The target was the bacterial CRISPR system Cms protein Csm2, with the sequence: MQIKKFWKDKDKKQIEPDLFSEKAEELAKKIDDEGKGDKKTNKPSQIRKFFDEVLRFDSMLKANPSDFDNMLPYIKMLNAKAAYAEGRGLISRGFREFISSSLNLVRDKDDFNAFAGLFEAFIGYYKFYRRSEGGGR

The starting design was an 88-residue minibinder: MSVEEELEKRKNEGLTPEDVENIKNFIKKFGSNALEQAKEFAEYLKAYVKMNGGKLSDEEALDLGFGLLYLRKVDPKGFEEIIELLKQ

Predicted structure:
């Protein structure tokens, strides 16, 4: 799923109104649907590994905001990690596209924080959809 | 390191037999030198990280090397962006 923007008005730090609600839920449903054909694809544990990395970067940027330019190569390497996981069948194309399109929108620490928020909201909805379909975790 | 040795190492990281088979199929799709190409990226990444005061394990570097190989095929713009950032 392609993410197009994080902000309604970035100068005012106004997040797109539906980003953490309808958009995050739409992503969760799509990623759950893509995993229905194969239980190893999009396992919650695999998706959580990516989320843990995103949270680690977000925490580091909160502690040292001036480090963004030095951290950017490592942040962008999440795109390569997602590509490898897709190539092994561990995540779907839609999840890799979520990672890649979101990282393409990241120009500073505020963008990365918005991405982390979207991912957190997605995880909440994804756990609901995955559980309700009898797949367990 | 041989393909067999690499797969055994990754099995010990908690991957299922099915996951190991998927890794074999990944390497097969890129031809006989996929491991060599991934290792070349891995060495570059380890040198870059070391130069910038960090440390990247051999396993993490190789994972990223495979990732870059696949990314070049499926997201060439994303690949080029990473390569340009690593030249700084």
């Amino acid at each position: 799923m392609q993410i197009k923007k994080f902000w309604k008005d970035k100068d005012k730090k106004q997040i797109e109104p539906d980003l953490f609600s309808e958009k995050a839920e739409e992503l969760a449903k799509k990623i759950d649907d893509e995993g229905k054909g194969d239980k190893k694809t999009n396992k919650p544990s695999q998706i959580r590994k990516f989320f843990d990395e995103v949270l680690r970067f977000d925490s580091m940027l909160k502690a040292n905001p001036s480090d963004f330019d030095n951290m950017l190569p490592y942040i962008k390497m999440l795109n390569a990690k997602a590509a490898y996981a897709e190539g092994r069948g561990l995540i779907s194309r839609g999840f890799r596209e979520f990672i890649s399109s979101s990282l393409n929108l990241v120009r500073d620490k505020d963008d990365f924080n918005a991405f982390a928020g979207l991912f957190e909201a997605f995880i909440g909805y994804y756990k609901f959809y995955r559980r309700s379909e009898g797949g367990g975790r | 390191m041989s393909v067999e040795e690499e797969l055994e190492k990754r099995k010990n990281e908690g991957l299922t037999p099915e996951d190991v088979e998927n890794i074999k199929n990944f390497i097969k799709k890129f031809g006989s030198n996929a491991l060599e190409q991934a290792k070349e990226f891995a060495e570059y990444l380890k040198a870059y990280v070391k130069m910038n005061g960090g440390k990247l394990s051999d396993e993490e570097a190789l994972d990223l090397g495979f990732g870059l190989l696949y990314l070049r095929k499926v997201d060439p713009k994303g690949f080029e962006e990473i390569i340009e950032l690593l030249k700084q």

Every binding outcome reported here was computed from predicted structures, and none was measured.

The first design, Y70L+L71V, ranked far lower than its parent, the starting sequence. Both positions lay in binder helix 4, where Y70 had rested against target A83, E86 and G87, and L71 against target N79, A80 and A83. The variant could not be placed on the target with confidence. A surface rich in alanine and glycine offers little bulk of its own, so the smaller side chains may have left it poorly covered, although their separate effects were unknown.

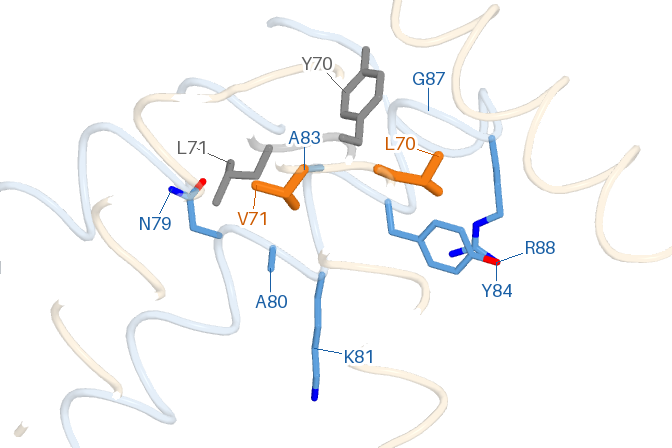
Y70L+L71V laid onto the parent's pose near target N79, A80, A83 and G87, with old side chains in gray, new ones in orange and target residues in blue. Dashes in these pictures mark polar contacts in a single prediction; the text goes by what most predictions agree on, which may be fewer bonds.

Predicted affinity was also much lower for Y48F+F66G. In the parent, Y48 of helix 3 met target P73, while F66 of helix 4 lay against target Y84. The substitutions removed a hydroxyl and an entire aromatic side chain, respectively, and no reliable binding mode remained. Glycine is also a poor helix former, which made F66G the more drastic change chemically, but neither substitution was tested alone.

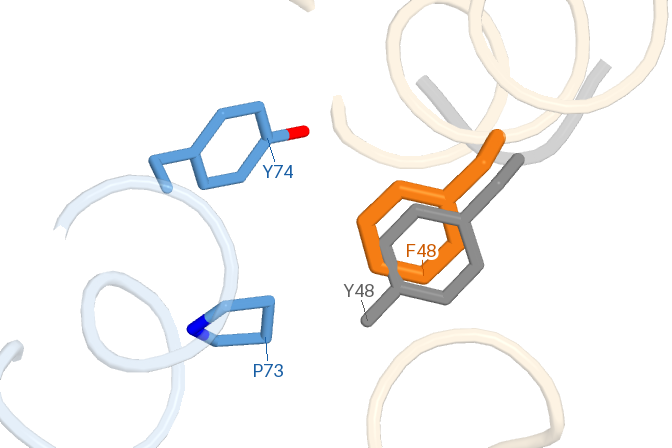
The Y48F substitution beside target P73 and Y74.

On its own, L71S was predicted to weaken binding severely. The leucine had covered target N79, A80 and A83, whereas the serine variant had no well-defined position on the target. A short, polar side chain probably could neither fill this space nor shield the two alanine methyl groups from water.

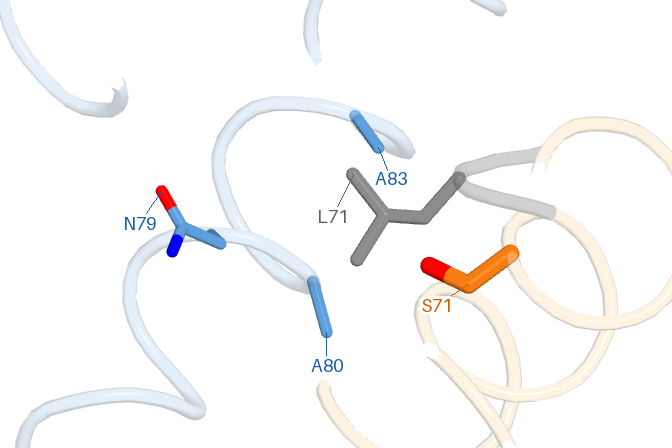
L71S with target N79, A80 and A83.

G67N, also in helix 4, was predicted to destabilize the complex greatly. The parent's glycine only grazed target A80, A83 and Y84, yet asparagine left the model without a dependable arrangement of the two chains. The light contact may have reflected an approach so close that there was little room for a side chain.

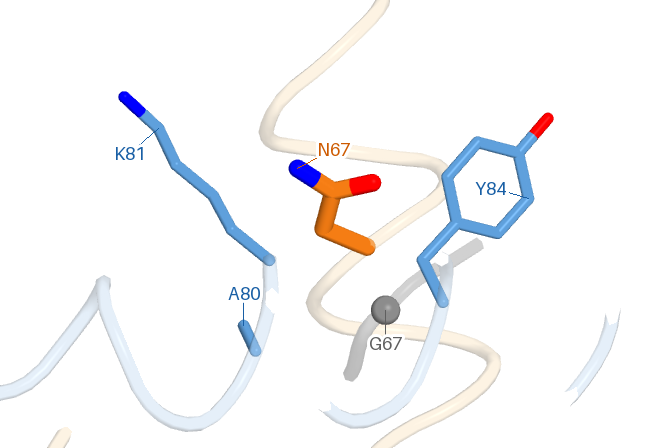
G67N near target A80, K81 and Y84.

The design carrying D75A ranked far below the parent. From the loop after helix 4, the aspartate had formed a hydrogen bond to target N79; alanine could not make this bond and merely brushed target R96. The missing polar interaction was one possible cause. Aspartate often stabilizes turns near helix ends, so the binder's own loop may also have suffered.

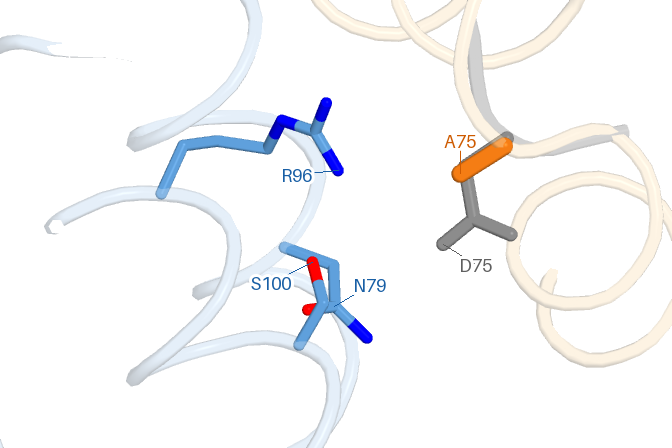
D75A alongside target N79, R96 and S100.

In helix 5, L85K was predicted to be very harmful. The leucine had nestled among target L72, P73 and K76, and with lysine no credible docking emerged. The substitution presumably exchanged a good hydrophobic fit for a charge that was costly to bury and lay close to the like charge of target K76.

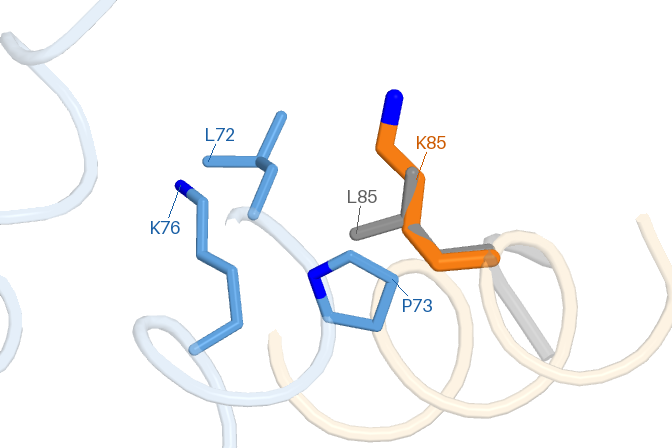
L85K with target L72, P73 and K76.

Combining L68Y+Y70L gave a much lower predicted affinity. Binder L68 had contacted target M77 and A80, and Y70 had spanned target A83, E86 and G87; the variant's placement was too uncertain for new contacts to be assigned. Tyrosine may have crowded the first site while leucine underfilled the second. Y70L had now appeared in two unfavorable pairs, but its own cost remained unresolved.

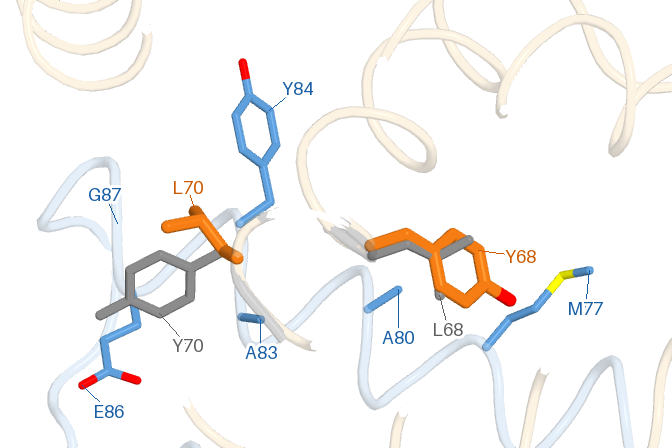
L68Y+Y70L near target M77, A80, A83, Y84, E86 and G87.

N22D, in helix 2, was predicted to strengthen binding, and this design became the parent. Asparagine and aspartate both lay against target R88, so the contact itself did not account for the gain. The two are nearly the same size, and a plausible explanation was that the added negative charge complemented the arginine and nearby target K40 without disturbing the packing.

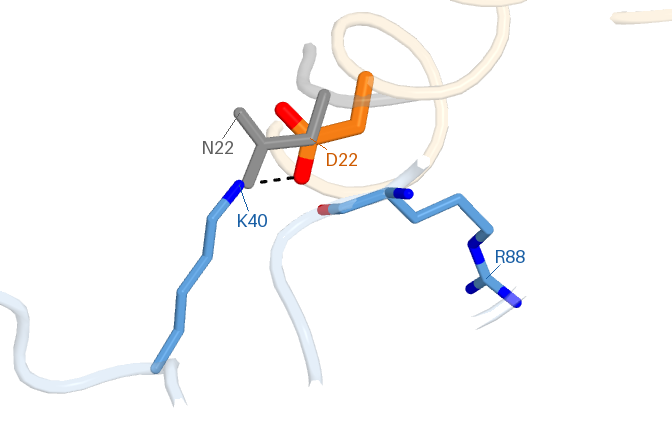
N22D beside target K40 and R88.

Relative to this new parent, D63L ranked far lower. The helix 4 aspartate had been in contact with target Y84, and leucine kept that contact, leaving no obvious packing defect. The position may have needed a polar or negatively charged group, which can accept a hydrogen bond from a tyrosine hydroxyl as leucine cannot.

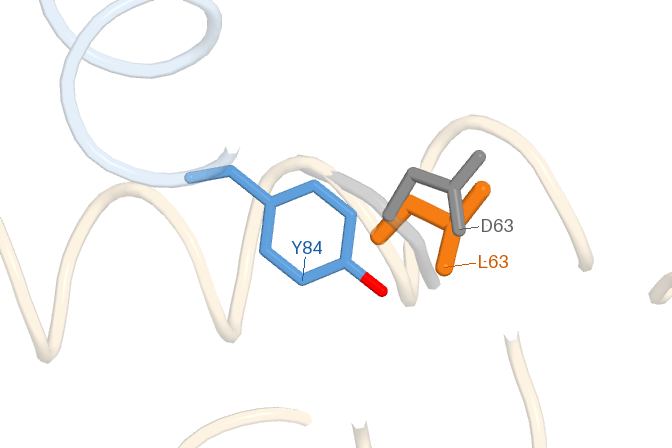
D63L next to target Y84.

At the same position, D63Y lowered predicted affinity, though less steeply. Tyrosine, too, stayed against target Y84. Both replacements had thus preserved the contact while removing the carboxylate, which suggested that the chemistry of aspartate mattered more than added nonpolar surface. The ring or hydroxyl of tyrosine may have offered partial compensation.

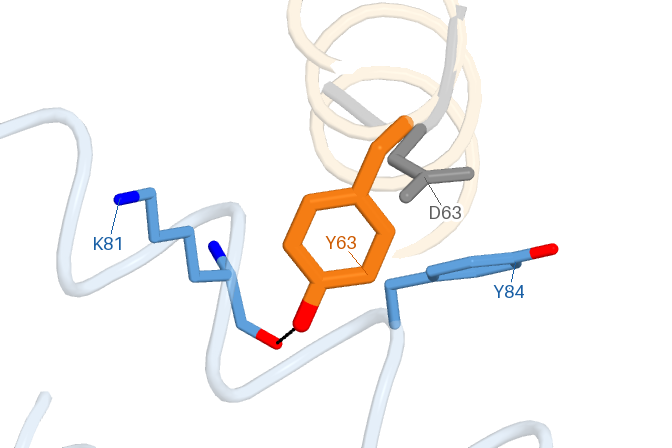
D63Y with target K81 and Y84.

G67W was predicted to weaken binding drastically. Where glycine had lightly touched target A80, A83 and Y84, the binder now carried the largest side chain available, and no convincing complex was obtained. The indole most likely collided with the target helix and kept the neighboring binder residues from settling against it.

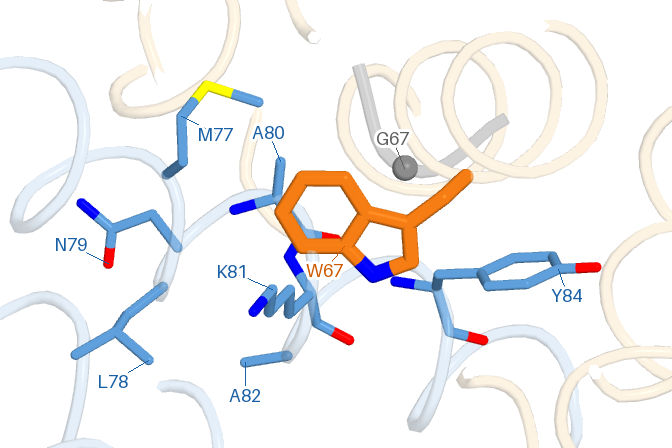
G67W laid onto the parent's pose, with target residues including M77, A80, K81 and Y84.

The G67Y design likewise ranked far lower than the parent. The glycine's glancing contacts with target A80, A83 and Y84 again gave way to an undetermined binding mode. Asparagine, tryptophan and tyrosine differ widely in polarity, so their shared outcome pointed to a lack of space at this position.

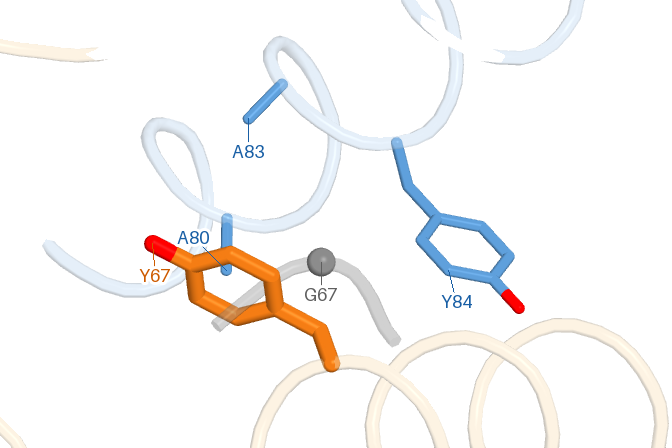
G67Y near target A80, A83 and Y84.

D22N+I82M was predicted to destabilize the complex. The restored asparagine still met target R88, and methionine in helix 5 retained the isoleucine's contacts with target K76 and M77. Elsewhere, however, binder F26 lost its contact with target Y84, and binder L45 and L68 lost theirs with target M77. Undoing the favorable N22D probably contributed to the decline; whether the longer, more flexible methionine also loosened the packing could not be established.

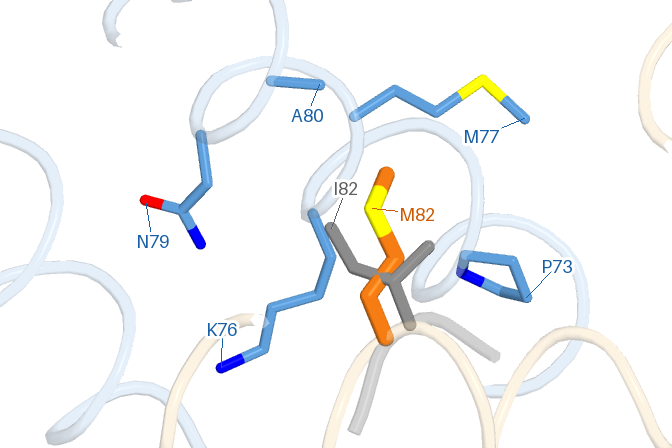
The I82M substitution among target P73, K76, M77, N79 and A80.

With I23W+N52Y, predicted affinity fell sharply. I23 in helix 2 had skimmed target Y84 and R88, and tryptophan kept only a marginal contact with Y84. In helix 3, residue 52 scarcely reached target Y74 as either asparagine or tyrosine. The two large rings therefore added no substantial packing, but these small changes in contact did not explain so large a loss.

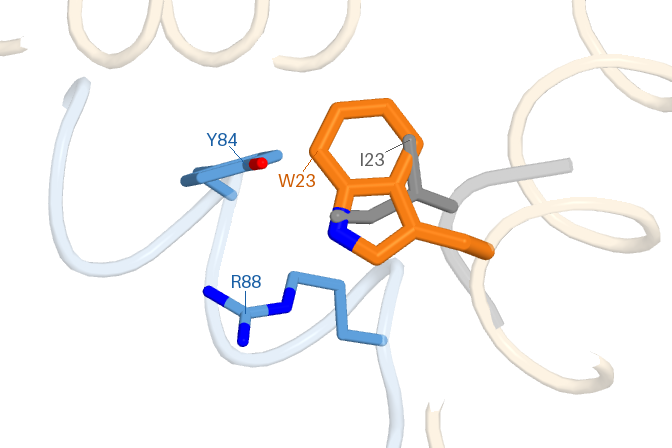
The I23W substitution beside target Y84 and R88.

V74K, at the end of helix 4, was predicted to be strongly harmful. Valine had leaned on target R96, whereas lysine found no lasting partner on the target. A small hydrophobic residue can lie along the aliphatic part of an arginine, while a lysine in the same place was probably repelled by its charge.

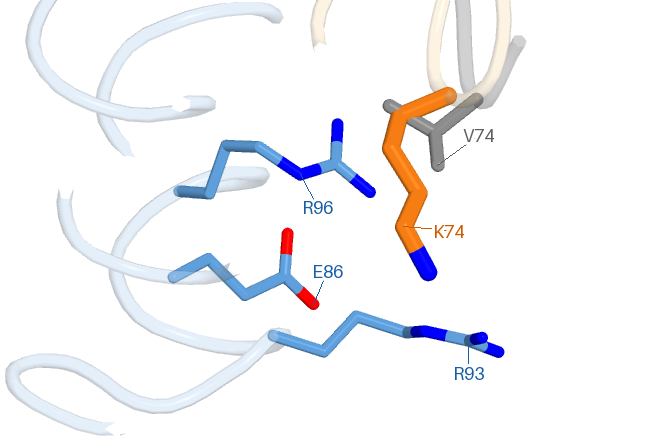
V74K with target E86, R93 and R96.

The I23L design ranked higher and was carried forward as the parent. Leucine packed properly against target Y84, which isoleucine had only skimmed. In addition, binder F26 gained a contact with target R88, binder K29 formed a hydrogen bond to the backbone of target G87, and binder D63 formed one to target Y84. Moving the branch point of the side chain without adding volume appeared to let this whole region seat more closely.

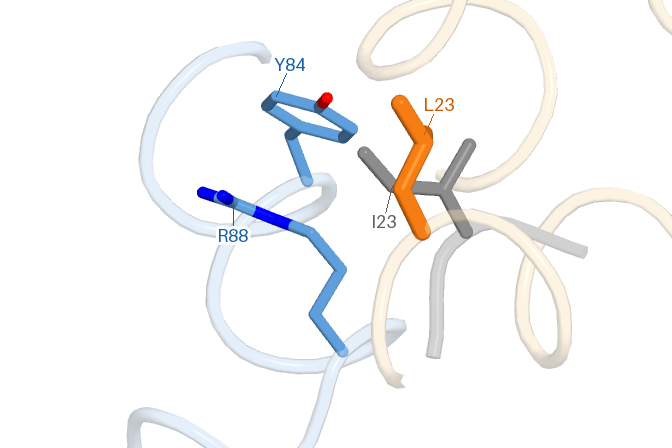
I23L beside target Y84 and R88.

F41R, in helix 3, was predicted to be harmless but of no clear benefit, so the parent was retained. Neither side chain engaged the target consistently. Elsewhere, binder L71 regained contact with target A80 and binder D75 its hydrogen bond to target N79, both of which had lapsed in the parent, while binder L68 lost contact with target M77. So large a chemical change was probably tolerated because it lay outside the interface.

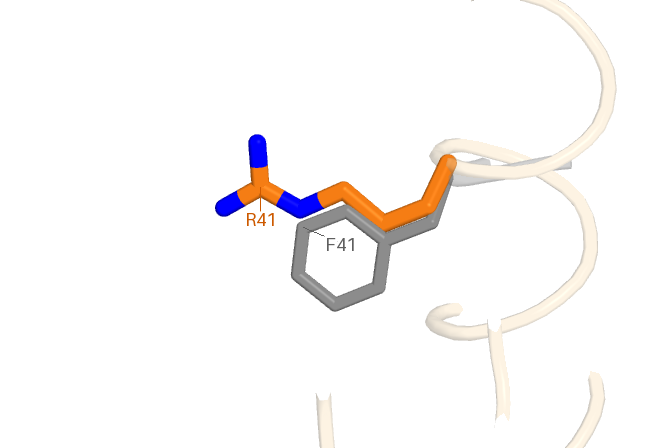
F41R, with no target residue close enough to be drawn.

Predicted affinity was higher for F30L+G78A, which became the next parent. Residue 30 in helix 2 had no persistent target contact before or after. In helix 5, alanine reached target N79, where glycine had made no stable contact. The gain came despite the loss of the hydrogen bond from binder K29 to target G87 and of the contact between binder V49 and target Y74. The new methyl group may have filled a small gap and steadied its helix, although an indirect contribution from F30L could not be excluded.

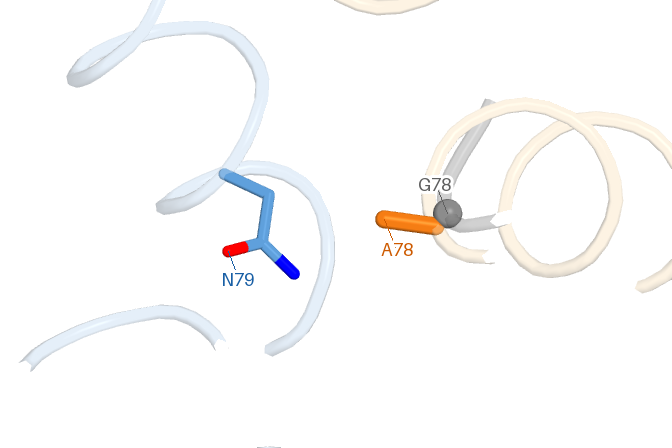
The G78A substitution next to target N79.

L23S was predicted to weaken binding and was not kept. Serine touched target R88 in place of the leucine's contact with target Y84. Together with the earlier gain from I23L, this suggested that position 23 served mainly to put a well-fitted hydrophobic group against the tyrosine ring, for which a small polar residue near the arginine was a poor exchange.

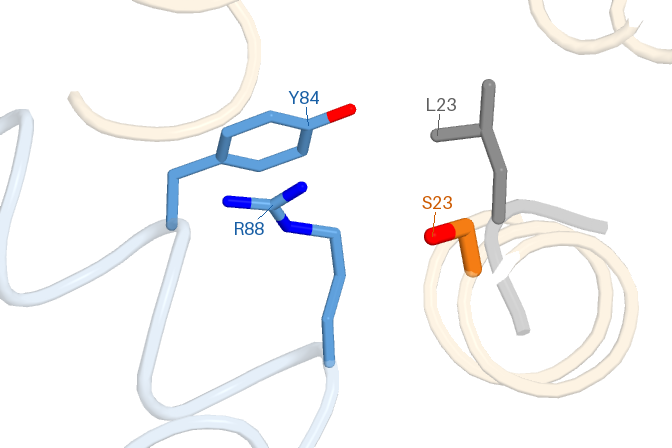
L23S beside target Y84 and R88.

The best design overall carried N22D+I23L+F30L+G78A, ranked far higher than the starting design and had a confidently predicted interface. Its sequence was: MSVEEELEKRKNEGLTPEDVEDLKNFIKKLGSNALEQAKEFAEYLKAYVKMNGGKLSDEEALDLGFGLLYLRKVDPKAFEEIIELLKQ

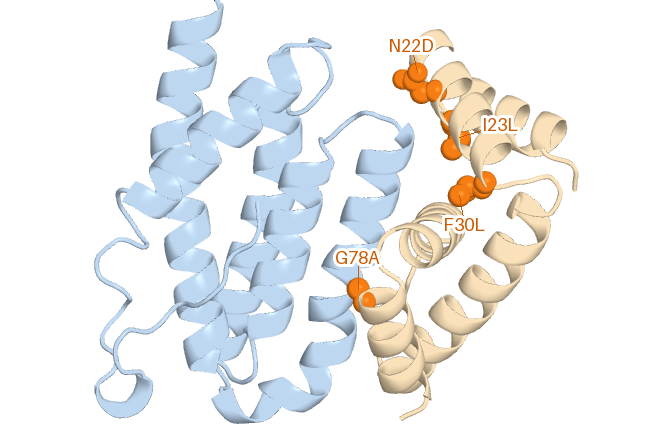
The whole final complex, with the target in pale blue, the binder in pale orange and the side chains that differ from the start as orange spheres.

Taken together, the predictions favored a binder that laid helix 4 closely along the target surface from M77 to G87. This called for glycine at binder position 67, surrounded by substantial nonpolar or aromatic side chains: L64 and L68 on target M77, F66 on target Y84, Y70 over target A83, E86 and G87, and L71 on target N79 and A83. Of those five, only L71 was tested by a single substitution. Target Y84 was further enclosed by binder L23 and F26 and hydrogen-bonded to binder D63, with leucine preferred at position 23 and aspartate at 63. At the other side of the site, binder I82 and L85 together covered target L72, P73, K76 and M77, supported by L45 and Y48 from helix 3, while the binder's small A78 fitted against target N79.

Around this core, the predictions favored acidic residues facing the target's basic ones, and in the final model binder D22 and E81 formed salt bridges with target K40 and K76, respectively. They also favored keeping a small hydrophobic residue at binder position 74 and aspartate at 75, even though the latter's hydrogen bond was absent from the final model. The changes they disfavored were added bulk at position 67, lysine at 74 or 85 near the target's positive charges, serine in place of the leucines at 23 and 71, and removal of the carboxylates at 63 and 75. No design that introduced a larger aromatic side chain ranked higher; the predicted gains came from modest adjustments of charge and shape that left the close-fitting core intact.